The target is an Imm8 family immunity protein from Saccharibacillus, possibly a single domain of it. The binder is a nanobody of 113 residues, numbered sequentially rather than by an antibody scheme.

Target sequence: MLKPELQSFTVAQESCGEEADDFLIQIELDIGAESMQGSETFVIDVISPTRLEKTLELNETEFGRGMLITRNYDVSRVRSSIQKRLQTCSGETWAEIASNLSKYFRWEYD

Starting nanobody: EVQLVESGGGVVQPGGSLRLSCVASRILSILDLRAWYRQTPGNQRDWLATIYSGGNTKYADSVKGRFTVSRDNAKNTVYLQMNSLRPEDTALYYCRDESFDYWGQGTLVTVSS

Predicted structure:
């Protein structure tokens, strides 16, 4: 089984409100496989409960694929959570790994 | 870096129709809120319509019934269909990403005989 490896982690976009717990950021992840060269880009939105509530005021509901919900703007904790999730996304081929990653992250070419 | 590119502007006679497009250069937030604005010289940008990621829409009273916003998520594109155009619709039309506050460059619509 090949395991995904996080090769880069970038805060690509950021929207912070007046309160510390009001944020939406977008993380770009370059993810490859063990012993392989190269990577593919995935994205995930990291959103606070306060920001999510504000967003839902009009729609009531939203699908959660591609979201990481977290209380505090803590990049180290976000990175650790993502690393832990990657450990559950192994496969025999890159195609299988990418399919498993797509359950949680949005693939740039999806 | 995310860029929004509007297209579809041009010159049209009163009563005519145009469809504007707004293409995003990459994947935007799952909560992709895109809006259309317009601006005439010397005035503030006026909000026209917003479309939410789930397809819900809102319109300014001045364009309700004449303009329709829609989206094609597979193409990262939002459209503005403008019908029954009037000379007062002449303006520079902008697309905006309201989640991260990005603006496009604008596309000019001229309604004249």
């Amino acid at each position: 089984m090949l395991k995904p490896e996080l090769q880069s982690f970038t805060v690509a976009q950021e929207s912070c409100g007046e309160e510390a717990d009001d944020f939406l950021i977008q993380i770009e992840l370059d993810i490859g496989a063990e012993s392989m060269q190269g990577s593919e880009t995935f994205v995930i939105d990291v959103i606070s409960p306060t920001r999510l509530e504000k967003t839902l005021e009009l729609n009531e509901t939203e699908f959660g694929r591609g979201m990481l919900i977290t209380r505090n703007y803590d990049v180290s904790r976000v990175r650790s959570s993502i690393q832990k999730r990657l450990q559950t996304c192994s496969g025999e081929t890159w195609a299988e790994i990418a399919s498993n990653l797509s359950k949680y992250f949005r693939w740039e070419y999806d | 870096e995310v860029q929004l590119v509007e297209s579809g502007g041009g010159v049209v006679q009163p009563g005519g129709s145009l469809r504007l497009s707004c293409v995003a250069s990459r994947i935007l937030s799952i909560l992709d809120l895109r809006a259309w604005y317009r601006q005439t010289p010397g005035n503030q940008r006026d909000w026209l319509a917003t479309i939410y990621s789930g397809g819900n829409t809102k319109y300014a009273d001045s364009v309700k019934g004449r303009f329709t916003v829609s989206r094609d998520n597979a193409k990262n594109t939002v459209y503005l269909q403008m019908n029954s155009l009037r000379p007062e619709d002449t303006a520079l039309y902008y697309c905006r990403d309201e989640s991260f506050d990005y603006w496009g460059q604008g596309t000019l619509v001229t309604v004249s005989s």

The site on the target spans strands (including Q13 to S15, L24, Q26, E28, D45 and M67), helical residues (including T55 and L58) and loops (N59, E62, R65, G66 and F105 to E108). All structures and outcomes here are computed, and none has been checked by experiment. Each design makes substitutions in the current lead, which at first is the starting nanobody.

## Design 1: I30F and Y52F

What happens when the binder takes I30F in CDR1 and Y52F in CDR2?

Result: The design ranks higher than the start, and both substitutions are kept. I30 lies against the target's M67 and hydrogen bonds through its backbone to D45, whereas F30 rests on R65, G66, F105 and R106. F52 keeps the tyrosine's contact with target L58 and adds N59. The larger ring at 30 may suit the flat backbone and long side chains of these loops, but the pair shares the credit.

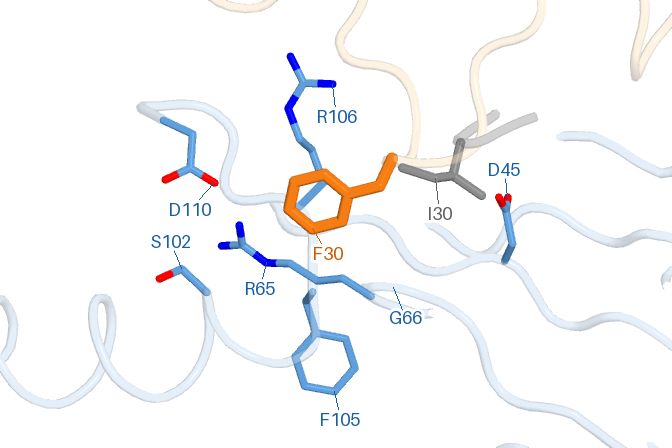
I30F near target D45, R65, G66, F105 and R106, with the old side chain gray, the new one orange and target residues blue. Here and below, any dashes link polar atoms that lie close in one sampled model; a bond that most other predictions lack is treated as absent in the text.

## Design 2: L28G and L33F

How does the lead respond to L28G and L33F, both in CDR1?

Result: Predicted affinity increases, and this becomes the current lead. Position 28 hydrogen bonds to the target's R106 through its backbone, which glycine does just as leucine did. L33 has no consistent partner, but F33 reaches target T55 and E62. That added packing plausibly outweighs the hydrogen bonds lost at binder S53 and Y102, although neither substitution is tested alone.

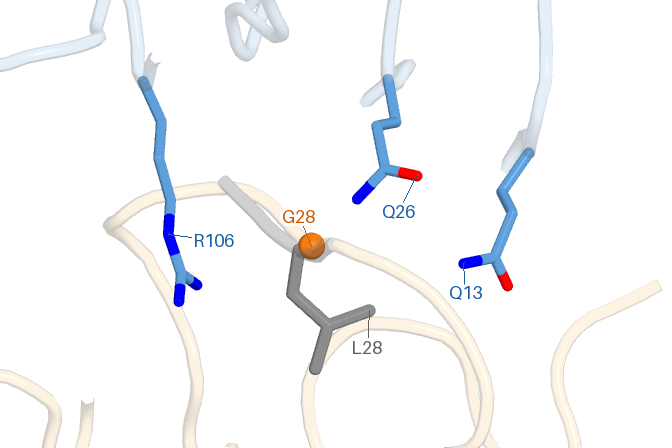
L28G with target Q13, Q26 and R106.

## Design 3: F52L

What does F52L do in CDR2?

Result: It scores below the current lead and is dropped. F52 covers the target's L58 and N59, while the smaller leucine touches only N59. Binder F33 also leaves E62, and N56 loses its hydrogen bond to N59, though S53 regains one to E62. An aromatic ring seems better able to cover the nonpolar side chain of target L58.

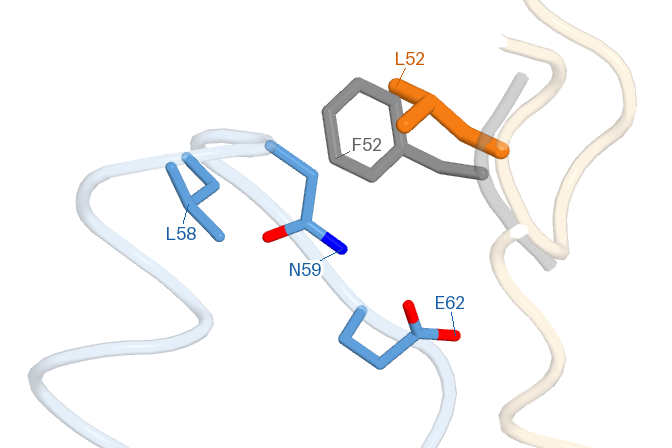
F52L beside target L58, N59 and E62.

## Design 4: G28R

What follows from G28R in CDR1?

Result: The design ranks about level with the lead, so G28 stays. Arginine places a positive charge near the target's R106 and gives up the backbone hydrogen bond to it. Binder S29 and N76 also lose their bonds to R106, while I27 gains contact with T41. The contacts do not explain why these losses cost so little.

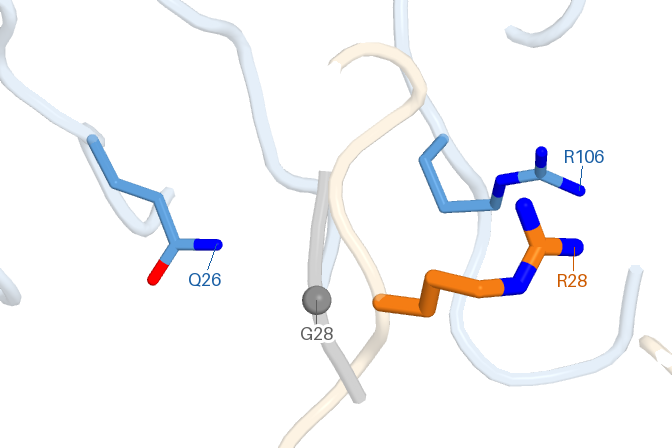
G28R near target Q26 and R106.

## Design 5: F52R and N56Y

How do F52R and N56Y fare together in CDR2?

Result: They come out far behind in the prediction, and neither is kept. R52 forms a salt bridge with the target's E62 but abandons the ring's packing on L58 and N59. Y56 leans on N59 where asparagine made a hydrogen bond, and binder K58 loses its bond to the backbone of target L58. An exposed salt bridge may be a poor trade for nonpolar packing, though either substitution could be responsible.

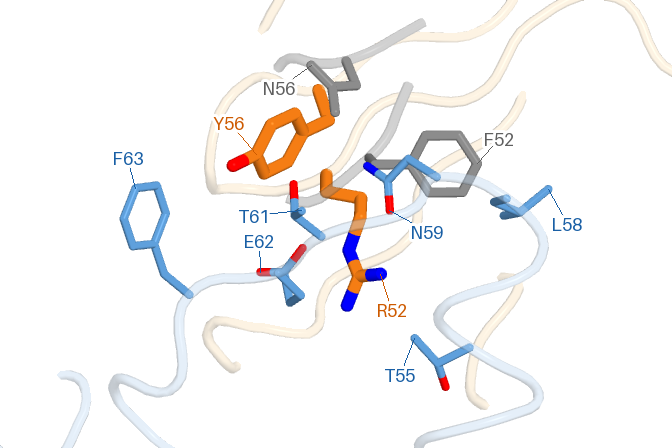
F52R and N56Y among target T55, L58, N59 and E62.

## Design 6: F100L and Y102A

What is the effect of F100L and Y102A in CDR3?

Result: Predicted affinity decreases sharply, and the lead stands. The model cannot place this variant reliably, so only the old contacts offer clues. F100 spreads over the target's strands at Q13 to S15 and L24 to Q26, while Y102 only grazes Q13. Losing the broad ring at 100 is the likelier cause, but the pair cannot be separated.

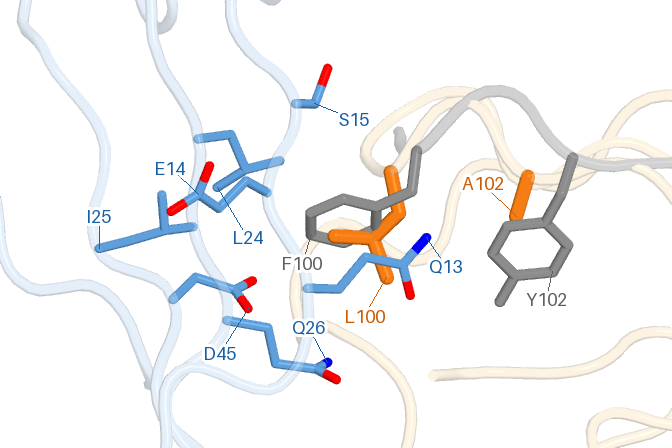
F100L and Y102A by target Q13 to S15 and L24 to Q26.

## Design 7: R26N

Where does R26N, in CDR1, leave the design?

Result: It ranks lower, so R26 is retained. Arginine forms a salt bridge with the target's E28, whereas the shorter, neutral asparagine finds no lasting partner. New contacts from binder I27, L31 and Y102 do not compensate, which suggests that this charge pair is useful.

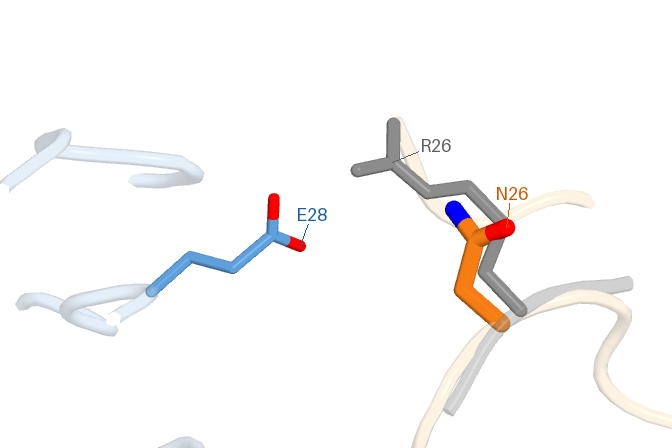
R26N opposite target E28.

## Design 8: S29E

What does the prediction make of S29E in CDR1?

Result: The substitution is predicted to diminish binding greatly and is discarded. No dependable pose emerges. In the lead, the small S29 hydrogen bonds to the target's Q26 and D45, and through its backbone to R106. Glutamate probably crowds this spot and brings a negative charge too close to D45.

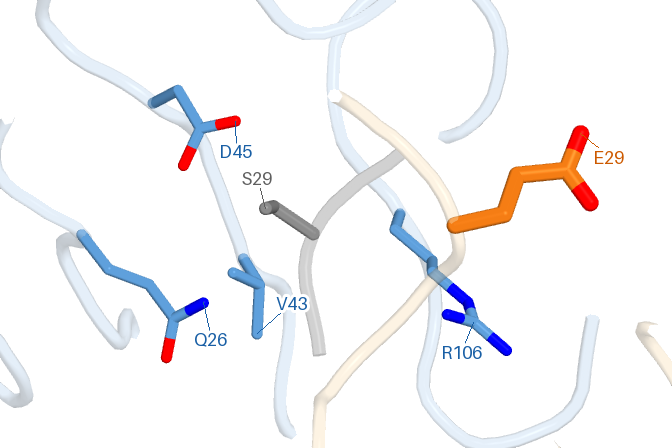
S29E laid onto the earlier design's pose, with target Q26, V43, D45 and R106.

## Design 9: L31E and G54A

What comes of pairing L31E in CDR1 with G54A in CDR2?

Result: The pair scores far below the lead, which is unchanged. The variant's placement is uncertain. L31 normally nestles among the target's L24, D45, E62 and M67, so glutamate would meet both greasy side chains and like charges. G54 only brushes E62 and F63, but an added methyl group there may also contribute.

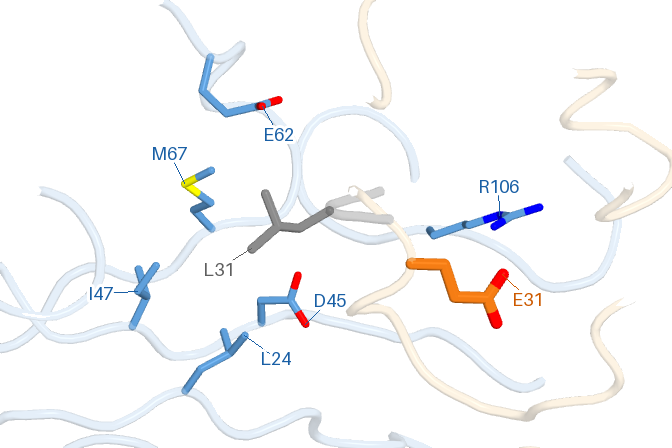
L31E laid onto the earlier design's pose, among target L24, D45, E62 and M67.

## Design 10: G28D and F30W

How does CDR1 take G28D and F30W?

Result: The design comes out behind in the prediction and is set aside. D28 keeps the backbone bond to the target's R106 and adds a hydrogen bond to Q26. W30 still touches R65 and R106 but loses phenylalanine's contacts with G66 and F105, and binder L31 leaves D45. Tryptophan may be too bulky to seat as closely, though D28 could share the blame.

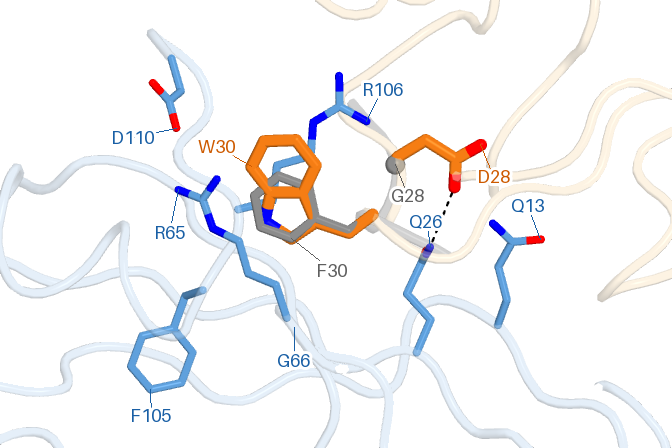
G28D and F30W with target Q26, R65, G66, F105 and R106.

## Design 11: L31D and Y102K

What happens with L31D in CDR1 and Y102K in CDR3?

Result: This design ranks much lower, and neither substitution survives. The model again finds no convincing arrangement. Aspartate would remove leucine's packing on the target's L24 and M67 and put an acid near D45 and E62. Since Y102 hardly meets Q13, position 31 is the stronger suspect.

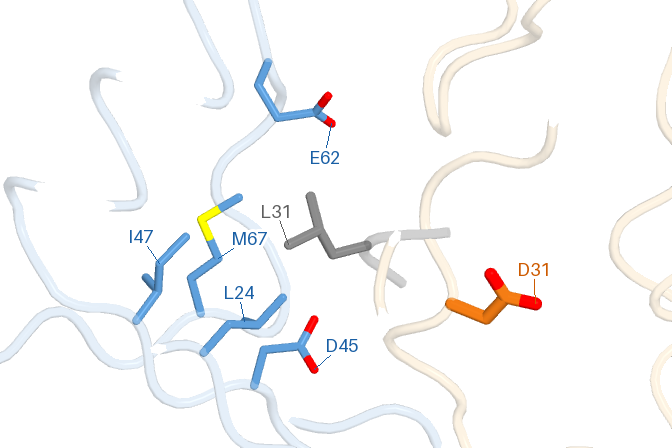
L31D laid onto the earlier design's pose, near target L24, D45, E62 and M67.

## Design 12: S99L

What does S99L bring to CDR3?

Result: It is predicted to boost binding and joins the current lead. S99 only skims the target's S15, L24 and R51. Leucine packs against L24, and its backbone hydrogen bonds to S15. Binder F33 also reaches target L58 and S53 bonds to E62, while L31 leaves D45. A nonpolar side chain probably helps by covering L24 and steadying the loop against the strands.

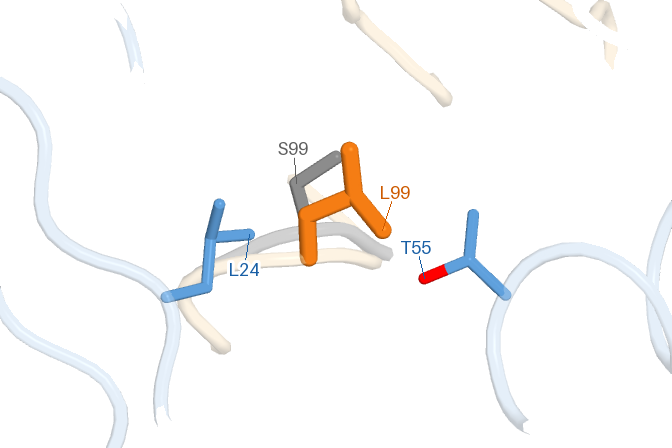
S99L with target L24 and T55.

## Design 13: G28Y and L31K

How do G28Y and L31K compare with the lead's CDR1?

Result: Predicted affinity decreases steeply, so both are rejected. Y28 preserves the backbone bond to the target's R106. K31 keeps leucine's contact with M67, touches D45 and forms a salt bridge with E62. However, binder I27 leaves R106, and the S53 and L99 hydrogen bonds disappear. Even a complementary charge may be costly to bury at 31, although tyrosine's part is unresolved.

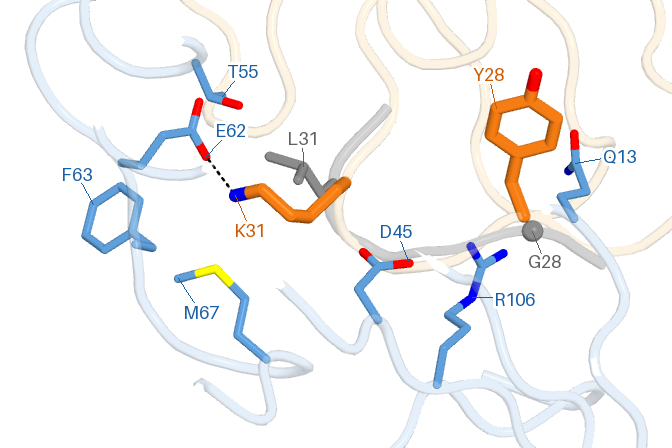
G28Y and L31K with target D45, E62, M67 and R106.

## Design 14: L31D and F100Y

What is the outcome of L31D in CDR1 alongside F100Y in CDR3?

Result: The design comes out well behind in the prediction, and the lead holds. There is no trustworthy pose to inspect. In the lead, L31 contacts the target's E62 and M67, and F100 lies across Q13 to S15, L24 and Q26. Aspartate at 31 also appears in design 11 and could account for the drop, so little can be concluded about tyrosine's extra hydroxyl.

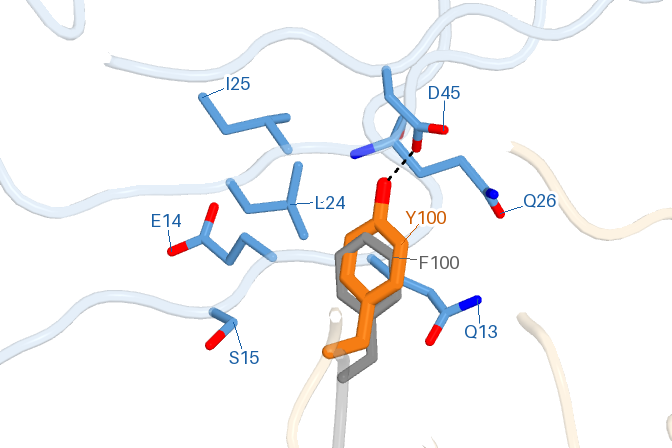
F100Y over target Q13 to S15 and L24 to Q26.

## Design 15: Y102R

How does Y102R perform in CDR3?

Result: It scores above the current lead and replaces it. Tyrosine rests against the target's Q13, while arginine hydrogen bonds to it. Binder L31 gains contact with T55 and F33 with N59, as N56 loses its bond to N59. A long, flexible hydrogen bond donor seems to suit the glutamine's amide.

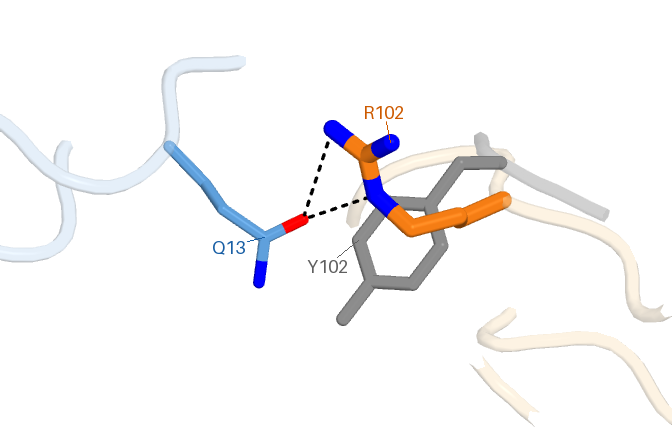
Y102R beside target Q13.

## Design 16: F30E

What does F30E do in CDR1?

Result: The design ranks far lower, and F30 remains. Glutamate makes a salt bridge with the target's R65 but gives up the ring's packing on R65, G66, F105 and R106. With only one substitution involved, the inference is fairly direct: despite its arginines, this patch favors a ring over an opposite charge.

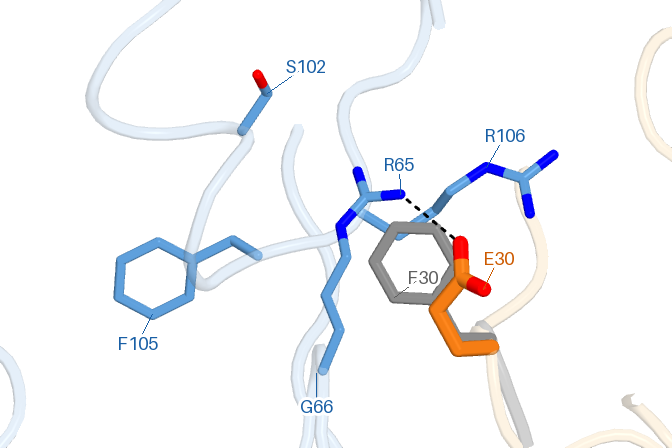
F30E near target R65, G66, F105 and R106.

## Design 17: L31D and R102M

What follows when L31D in CDR1 is combined with R102M in CDR3?

Result: The pair is predicted to diminish binding substantially and is not adopted. D31 hydrogen bonds to the target's N59, but it loses leucine's contacts with T55 and M67 and sits against the like charge of E62. Its neighbors shift too: binder G28 and S29 lose bonds to R106 and D45, and F30 moves from R65 toward L24 and D45. M102 cannot maintain arginine's hydrogen bond to Q13. A displaced CDR1 and the lost bond may both matter.

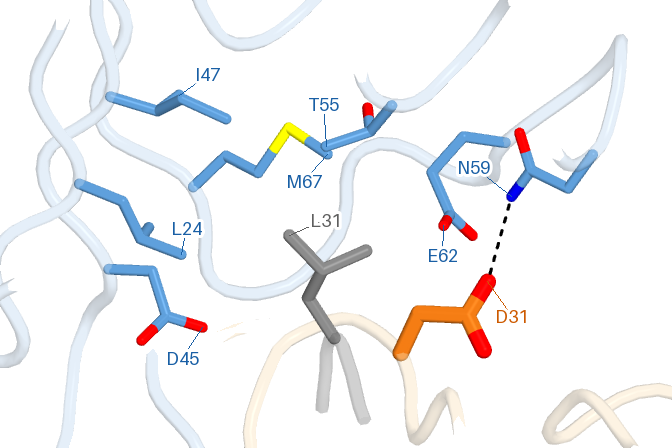
L31D among target T55, N59, E62 and M67.

## What this target wants

The best is design 15, which carries L28G, I30F, L33F, Y52F, S99L and Y102R. It ranks far higher than the start, with a confidently predicted interface.

Final nanobody: EVQLVESGGGVVQPGGSLRLSCVASRIGSFLDFRAWYRQTPGNQRDWLATIFSGGNTKYADSVKGRFTVSRDNAKNTVYLQMNSLRPEDTALYYCRDELFDRWGQGTLVTVSS

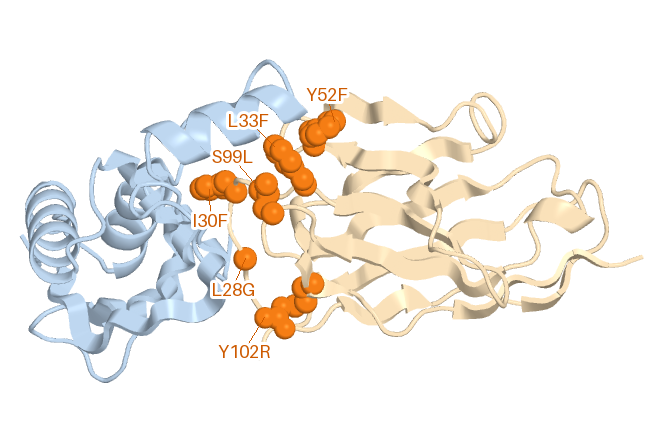
The whole final complex, with the target pale blue, the binder pale orange and side chains that differ from the start as orange spheres.

In CDR1, the predictions favor arginine at 26 to pair with the target's E28, and a small polar serine at 29 to bond with Q26 and D45. They favor phenylalanine at 30 against R65, G66, F105 and R106, and leucine at 31 against T55, E62 and M67. Position 28 binds through its backbone and accepts glycine or arginine about equally.

Around the target's T55, L58 and N59, the predictions favor phenylalanines at binder positions 33 and 52, with the more direct evidence at 52. On the strands, they favor leucine at 99 over target L24 and arginine at 102 to bond with Q13. Phenylalanine at 100 covers Q13 to S15, L24 and Q26 and seems worth keeping, though it is only ever changed as part of a pair.

The predictions disfavor glutamate at 29 or 30, leucine at 52 and loss of the arginine at 26. Every design with a charge at 31 also falls far behind, although each carries a second substitution. Above all, they argue against trading nonpolar packing for a salt bridge: designs that do so at 30, 31 or 52 all rank much lower.